# Fitting a minibinder to a nickel superoxide dismutase maturation protease

The target is a nickel-type superoxide dismutase maturation protease from Streptosporangiaceae, possibly just one domain of it.

Target sequence: MRVRVEGESMSPALRPGDWLVVRRRARVRPGDVVVARLPGDSATMIVKRAAWADGDGWWLESDNQRAPGRRDSWDFGAVSASLVVGRVLFRYWPPRRGALRRAGH

Its site combines strand residues Trp52, Ala53, Asp54, Trp59 and Glu61, helical Ser73, Trp74 and Asp75, and loop residues Gln65, Arg66 and Arg70. A 68-residue minibinder meets this surface mainly with its first helix and third strand.

Starting binder: DENDEEHTFKLTIIDGKILILFHYVNGELYEKRIVKATSKSTREKIIKRFIELYAGPYKKAKIEIEEQ

Backbone model:
Amino acid sequence: MRVRVEGESMSPALRPGDWLVVRRRARVRPGDVVVARLPGDSATMIVKRAAWADGDGWWLESDNQRAPGRRDSWDFGAVSASLVVGRVLFRYWPPRRGALRRAGH
Amino acid sequence: DENDEEHTFKLTIIDGKILILFHYVNGELYEKRIVKATSKSTREKIIKRFIELYAGPYKKAKIEIEEQ
């Protein structure tokens, strides 16, 4: 699955226009970047970092807490595992230095 | 630079489920968020991460935690 990044919420690790390769239904671990459906609006997809497992779901965080319009678990709480679409494996395009870093161990 | 601004971050936790986040800049409320968490087990992680996330960028940010 391929997804294009919109917005600045995952900057600088992921920037608007980045193309991502996503493994659907992949096992998620703390520090992974995931694609999820927005709670309360399942037609909208978001890209966030999985901080920790929380009940049957995940606490998802934006890497950039100052991004305009960012929404993450600090706005809606833990996100159900049923809303997690998959794990981001890598940025496919464009070519850019800087790996997809895991925030905090 | 950002060291000239006084930042205060307050987290109020109600019944282990409702989080109210306050961010003050120079004594004035800059941002307030209300979140409904689904699990009591995340309390310790929420507090730890709140401190890391909000205080980490600021050498002398003030942090207040209130539980109800």

Nothing here is measured: every structure and every effect on binding is a model's prediction. Each candidate mutates the incumbent, the best design so far, and is compared with it.

## 1. R33E/T38V/R49Q/Y54K

Will R33E/T38V/R49Q/Y54K improve, impair or maintain binding? It is predicted to impair it severely. In the incumbent, the binder's helical Arg49 lies against target Trp52 and Trp74 and forms a salt bridge with Glu61. Neutral glutamine cannot keep that charge pair, a plausible cost, though the other mutations may share the blame. The candidate has no reliable placement on the target.

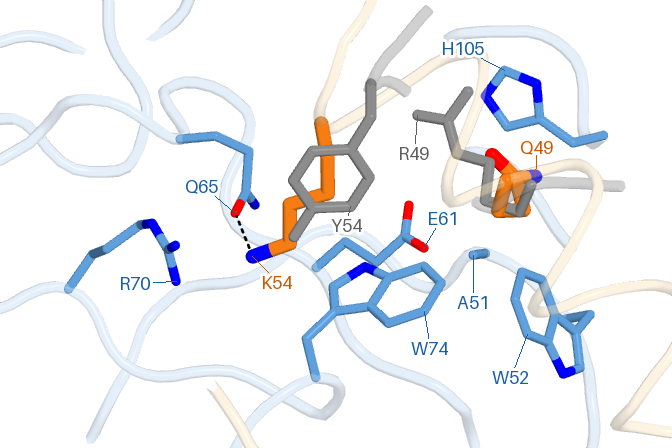
R49Q and Y54K near target Trp52, Glu61, Gln65 and Trp74, with old side chains gray, new ones orange and target residues blue. These views use one predicted model apiece and draw its polar contacts as dashes; the text follows the consensus of the predictions, so the two can differ.

## 2. F50T

Does F50T hurt binding? Yes, the prediction is weaker. The binder's Phe50 rests its ring against target Trp74 from the helix. Small, polar threonine probably leaves that tryptophan poorly covered, and the docking becomes uncertain.

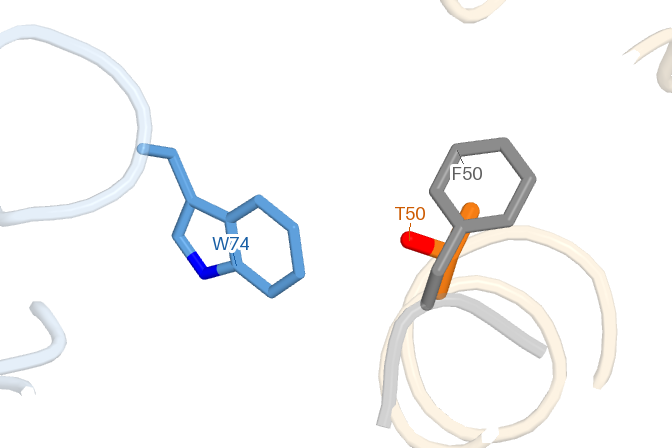
F50T beside target Trp74.

## 3. R33W/I46F/R49L/Y58Q

Does R33W/I46F/R49L/Y58Q leave the target more firmly bound? No, much less firmly, by prediction. The binder gives up Arg49's salt bridge to target Glu61 and the tyrosine that hydrogen-bonds to target Arg66, while adding bulky rings at 33 and 46. With no trustworthy complex, these effects cannot be separated.

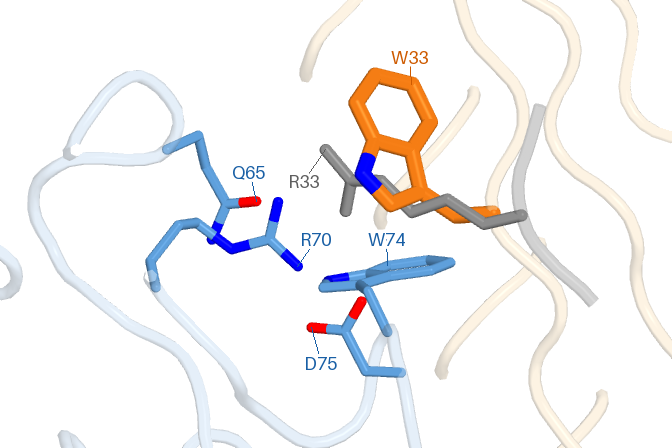
R33W, overlaid on the earlier design's pose, near target Arg70, Trp74 and Asp75.

## 4. Y54E/Y58L

Does Y54E/Y58L sacrifice binding strength? No, predicted strength is preserved. The binder's Tyr54 only grazes target Gln65 and Trp74, and its replacement grazes Arg66. In the binder's loop, Leu58 loses the tyrosine's hydrogen bond to target Arg66, so that bond appears dispensable. The incumbent stays.

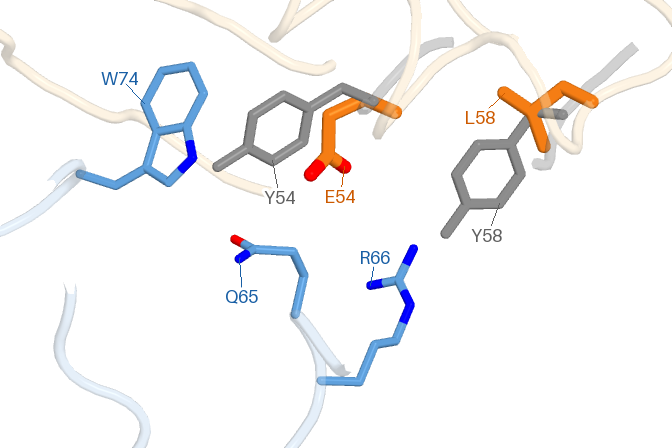
Y54E and Y58L near target Gln65, Arg66 and Trp74.

## 5. I46L

Is the I46L variant expected to keep, gain or lose binding? It is likely to keep it. The binder's Ile46 touches target Trp59 and Trp74, whereas leucine touches Trp59 and Trp52. Binder Arg33 gains a salt bridge to target Asp75 and Thr42 reaches Trp52, but Val35 leaves Trp74. The exchanges seem to balance, and the mutation is not kept.

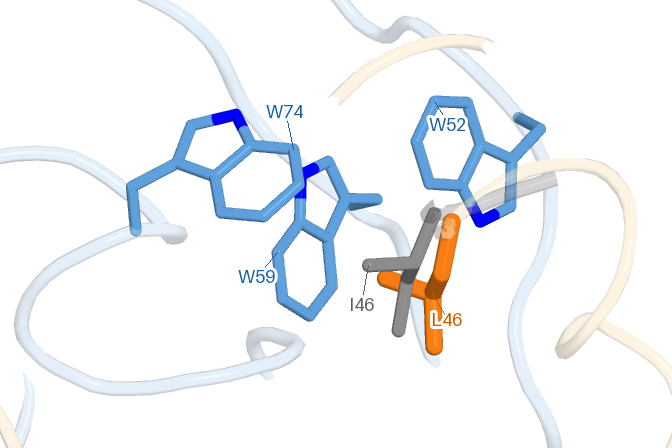
I46L among target Trp52, Trp59 and Trp74.

## 6. R33D/I34Y/I46V/L53D

Suppose we swap in R33D/I34Y/I46V/L53D: is that an upgrade? No, a predicted downgrade, with no dependable binding geometry. Valine shortens the binder's reach toward target Trp59 and Trp74, and aspartate puts a charge where binder Leu53 lies against target Gln65 and Trp74. Either could weaken the hydrophobic contact, but neither is tested alone.

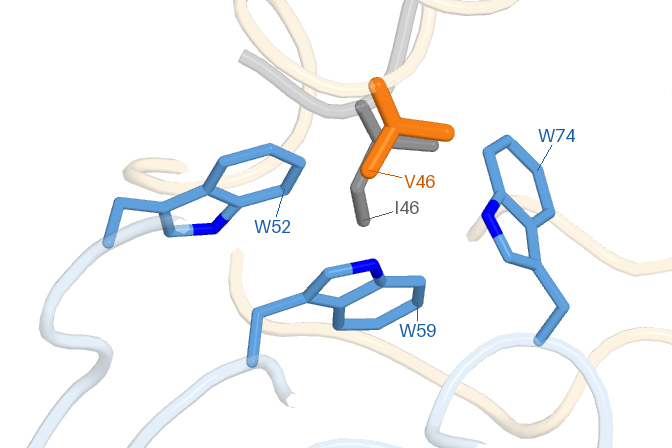
I46V near target Trp52, Trp59 and Trp74.

## 7. F50Y

Will F50Y improve, impair or maintain binding? It likely improves it. Tyrosine keeps the binder's ring against target Trp74, while binder Arg33 now also meets Trp74 and forms a salt bridge with target Asp75. The added hydroxyl has no evident target partner, so the benefit may come through its neighbors. This becomes the incumbent.

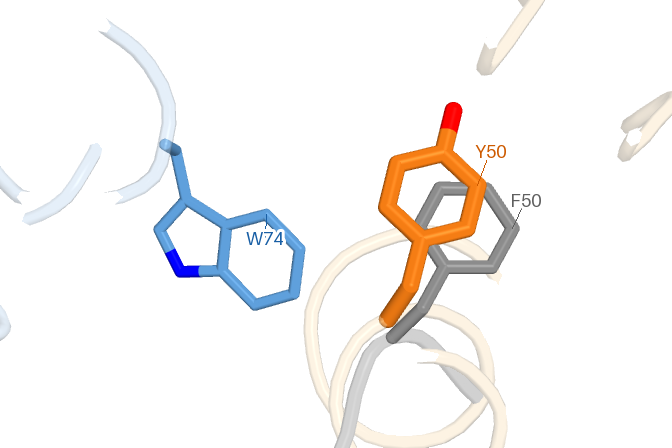
F50Y beside target Trp74.

## 8. V35R

Does V35R hurt binding? Yes, according to the model. From the third strand, the binder's Val35 contacts target Trp59 and Trp74. Arginine keeps Trp59 and hydrogen-bonds to the backbone of target Asp75, but both it and binder Arg33 lose touch with Trp74. The new bond apparently cannot repay the lost packing.

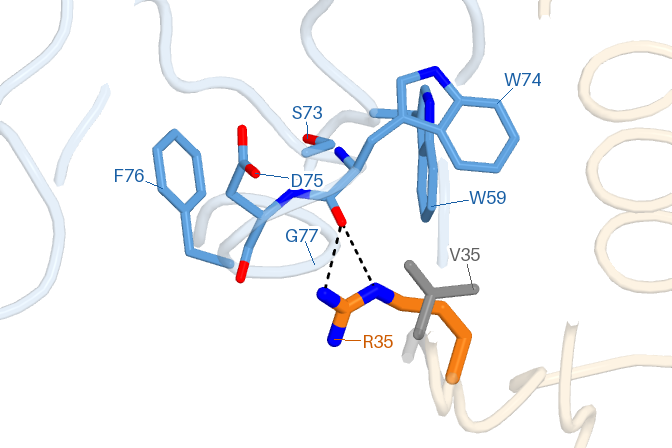
V35R near target Trp59, Trp74 and Asp75.

## 9. R33E/Y50F/L53R/Y54Q

Is the target held more firmly with R33E/Y50F/L53R/Y54Q? No, the predicted hold is far weaker, and no convincing complex forms. The candidate undoes the gain at binder position 50, turns Arg33's attraction to target Asp75 into potential repulsion, and puts a charge in place of Leu53. It also removes binder Tyr54, which by now lies against target Trp74 and hydrogen-bonds to Gln65. Any of these could contribute.

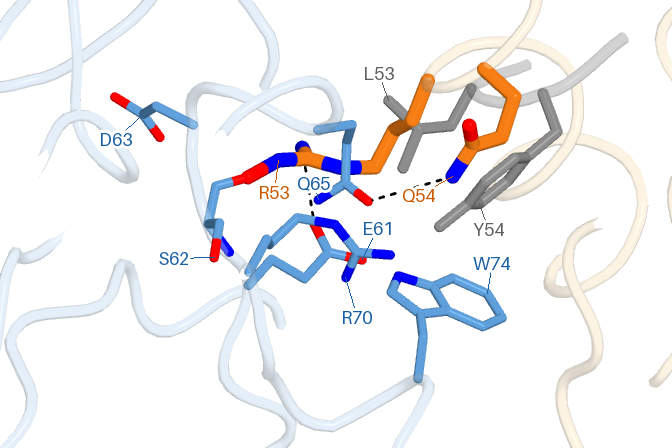
L53R and Y54Q near target Glu61, Gln65, Arg70 and Trp74.

## 10. R33F/Y54F

Does R33F/Y54F sacrifice strength? No, computed strength improves. Binder Phe33 keeps the contact with target Trp74, giving up the Asp75 salt bridge but removing a positive charge near target Arg70. Binder Glu31 now pairs with that arginine. Binder Phe54 trades its hydrogen bond for packing against target Gln65 and stays on Trp74, although binder Leu53 slips off that ring.

Nonpolar rings and a better charge match plausibly outweigh the losses. Both mutations are carried forward, with the credit undivided.

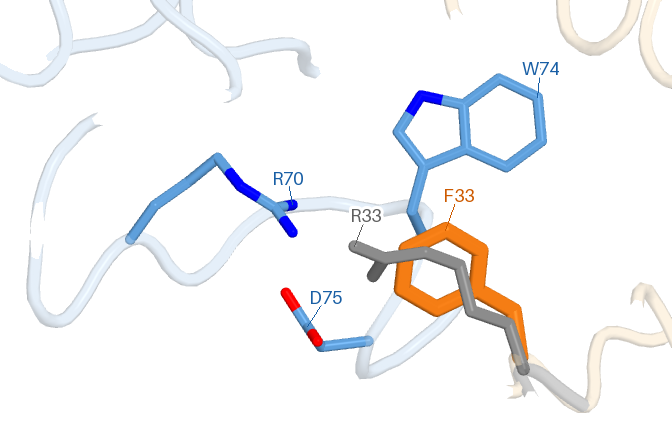
R33F near target Arg70, Trp74 and Asp75.

## 11. E52L

Should we expect E52L to keep, gain or lose binding? It is likely to lose some. The binder's helical Glu52 merely brushes target His105, and leucine finds no lasting partner. So faint a contact does not explain the decline.

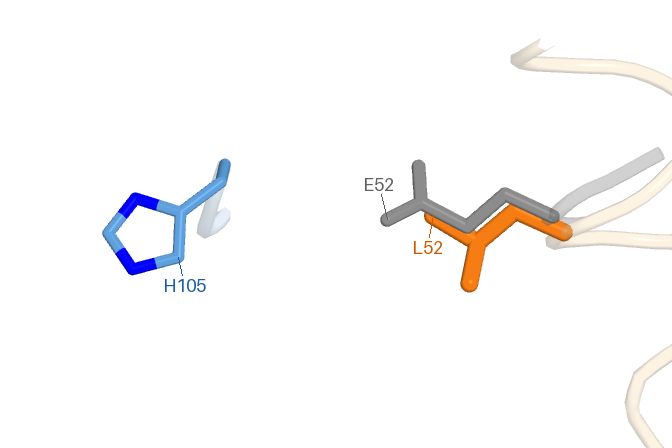
E52L near target His105.

## 12. T38S/T42I/K45R/I46M

Would swapping in T38S/T42I/K45R/I46M be an upgrade? Yes, a predicted upgrade. In the binder's loop, Ser38 preserves threonine's hydrogen bond to target Asp54. On the helix, Ile42 only skims target Trp52, Ala53 and Asp54, where threonine sat against Asp54, and Arg45 takes over lysine's contact with Trp52. Binder Met46 moves from target Trp59 and Trp74 to Trp52 and Trp59.

Flexible methionine may fit these rings well, but leucine made the same shift without benefit, so the gain belongs to the set. All four enter the incumbent.

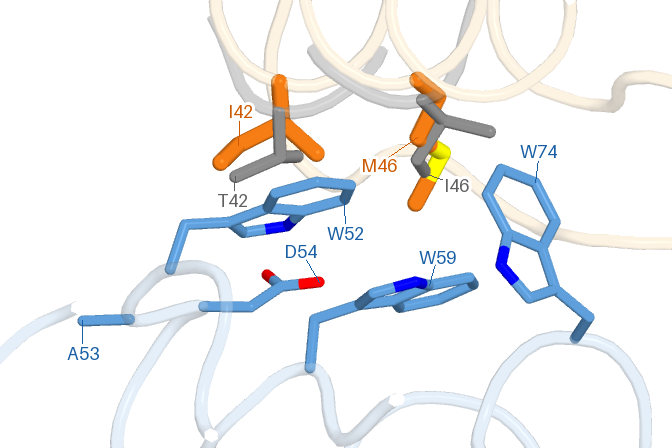
I46M and T42I near target Trp52, Asp54, Trp59 and Trp74.

## 13. E31D/R45E

Does E31D/R45E improve, impair or maintain binding? It likely impairs it greatly. Binder Asp31, one carbon shorter than glutamate, loses the salt bridge to target Arg70. Binder Glu45 still meets target Trp52 but brings negative charge to a region that includes target Asp54 and Glu61. Binder Val35 also leaves Trp74. Both lost reach and reversed charge may matter.

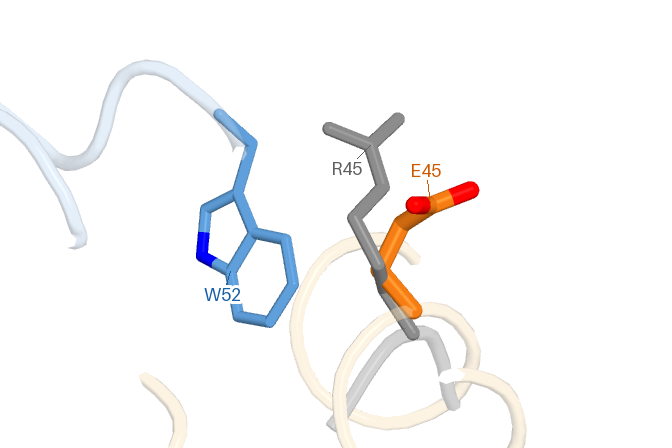
R45E beside target Trp52.

## 14. S38M/R45A/M46Y/R49N

Does S38M/R45A/M46Y/R49N hurt binding? Yes, the predicted damage is large, and the binder cannot be placed with confidence. It loses the hydroxyl that bonds to target Asp54, both arginines lying against target Trp52, and with Arg49 the bridge to Glu61. A rigid tyrosine at binder position 46 may also crowd target Trp52 and Trp59.

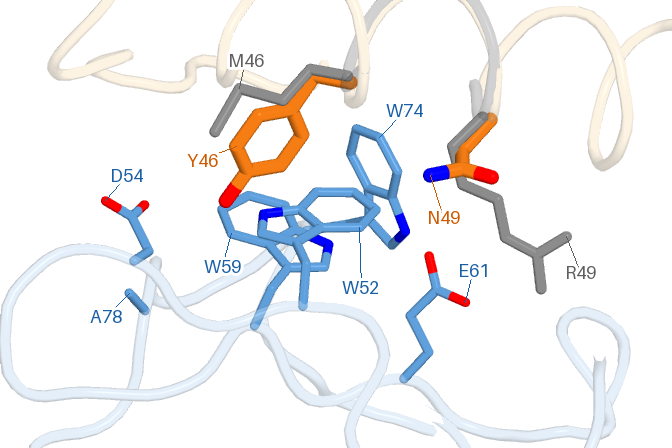
R49N and M46Y, overlaid on the earlier design's pose, near target Trp52, Trp59, Glu61 and Trp74.

## 15. R49V/Y50L

Does R49V/Y50L give a firmer grip on the target? No, the modelled grip is much looser, and the pose is uncertain. Valine lacks the length and charge with which binder Arg49 spans target Trp52, Glu61 and Trp74, while leucine removes binder Tyr50's ring from Trp74. Hydrophobicity alone seems insufficient for this pair.

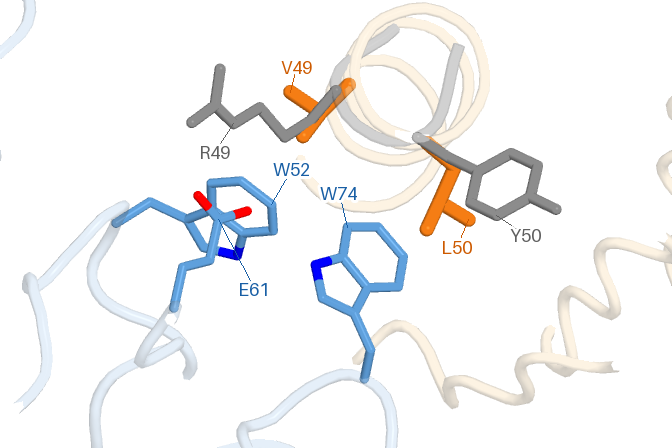
R49V and Y50L, overlaid on the earlier design's pose, near target Trp52, Glu61 and Trp74.

## 16. F33Y/P57M

Is strength sacrificed with F33Y/P57M? Yes, a great deal of predicted strength. Binder Tyr33 keeps target Trp74 and adds contact with Asp75 and a hydrogen bond to Arg70. In the binder's loop, where proline only grazed target Arg66, Met57 rests against Gln65 and Arg66 and makes a backbone hydrogen bond to the latter.

Binder Val35 does lose target Trp74, and removing proline may loosen the loop, but the contacts hardly account for so large a drop.

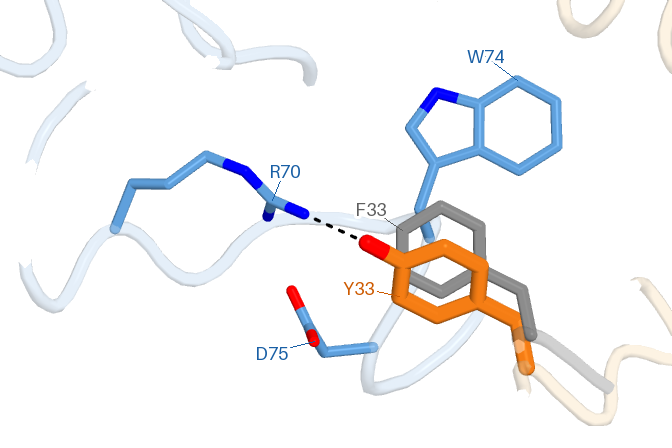
F33Y near target Arg70, Trp74 and Asp75.

## 17. N3Q

Is N3Q expected to keep, gain or lose binding? It is likely to keep it. Neither amide at this loop position near the binder's N-terminus makes lasting contact with the target, so the incumbent stands.

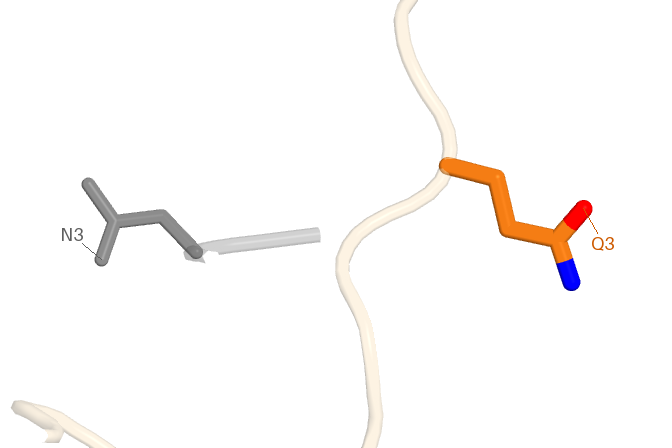
N3Q, with the old binder overlaid on the new pose and no target residue close enough to draw.

## 18. L53S

Suppose someone swaps in L53S: would binding be upgraded? No, the model predicts a steep downgrade and finds no secure docking. The binder's Leu53 lies against target Gln65. Serine is much smaller and less suited to a helix, so it may both leave a gap and unsettle the helix that carries much of the interface.

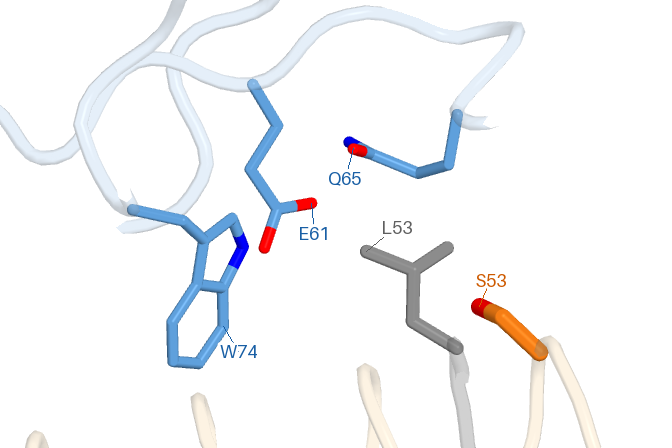
L53S, overlaid on the earlier design's pose, near target Glu61, Gln65 and Trp74.

## 19. R45L

Will R45L improve, impair or maintain binding? It likely maintains it. Binder Leu45 sits against target Trp52 as arginine does, suggesting that this position needs no positive charge. The large loss with E31D/R45E then points to the added acid, the broken salt bridge, or both. The incumbent keeps arginine.

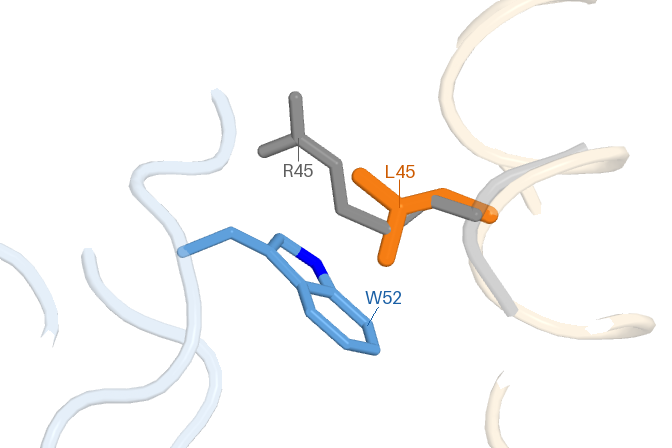
R45L beside target Trp52.

## What this target wants

The best design is candidate 12, which carries R33F/T38S/T42I/K45R/I46M/F50Y/Y54F. It is predicted to bind far better than the start, with a confidently modelled interface.

Final binder: DENDEEHTFKLTIIDGKILILFHYVNGELYEKFIVKASSKSIRERMIKRYIELFAGPYKKAKIEIEEQ

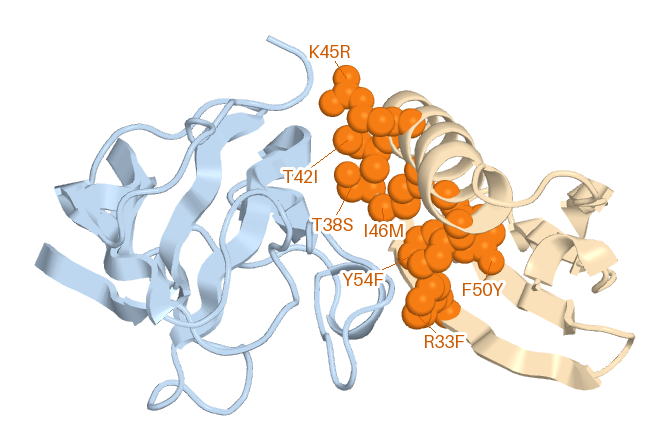
The final complex, with the target pale blue, the binder pale orange and side chains that differ from the start shown as orange spheres.

The predictions favor covering the target's tryptophans. Target Trp74 is the hub, met by binder Leu21, Phe33, Val35, Arg49, Tyr50 and Phe54. Position 50 prefers an aromatic ring, with tyrosine ahead of phenylalanine, and 35 prefers compact valine to arginine. Against target Trp52 and Trp59, binder position 46 suits a medium-sized hydrophobic side chain such as methionine, while 45 accepts arginine or leucine beside Trp52. Leucine at binder position 53 covers target Gln65.

Around this core, the predictions favor well-matched polar partners: binder Arg49 for target Glu61, binder Glu31 for target Arg70, and a small hydroxyl side chain at binder position 38 for target Asp54. Every candidate that replaces Arg49 fares far worse, though always alongside other mutations.

They disfavor small polar residues at binder positions 50 and 53, leucine at 52, and shortening Glu31 while making 45 acidic. New hydrogen bonds are no guarantee either: candidates that add them while losing packing on target Trp74 are predicted to bind less well.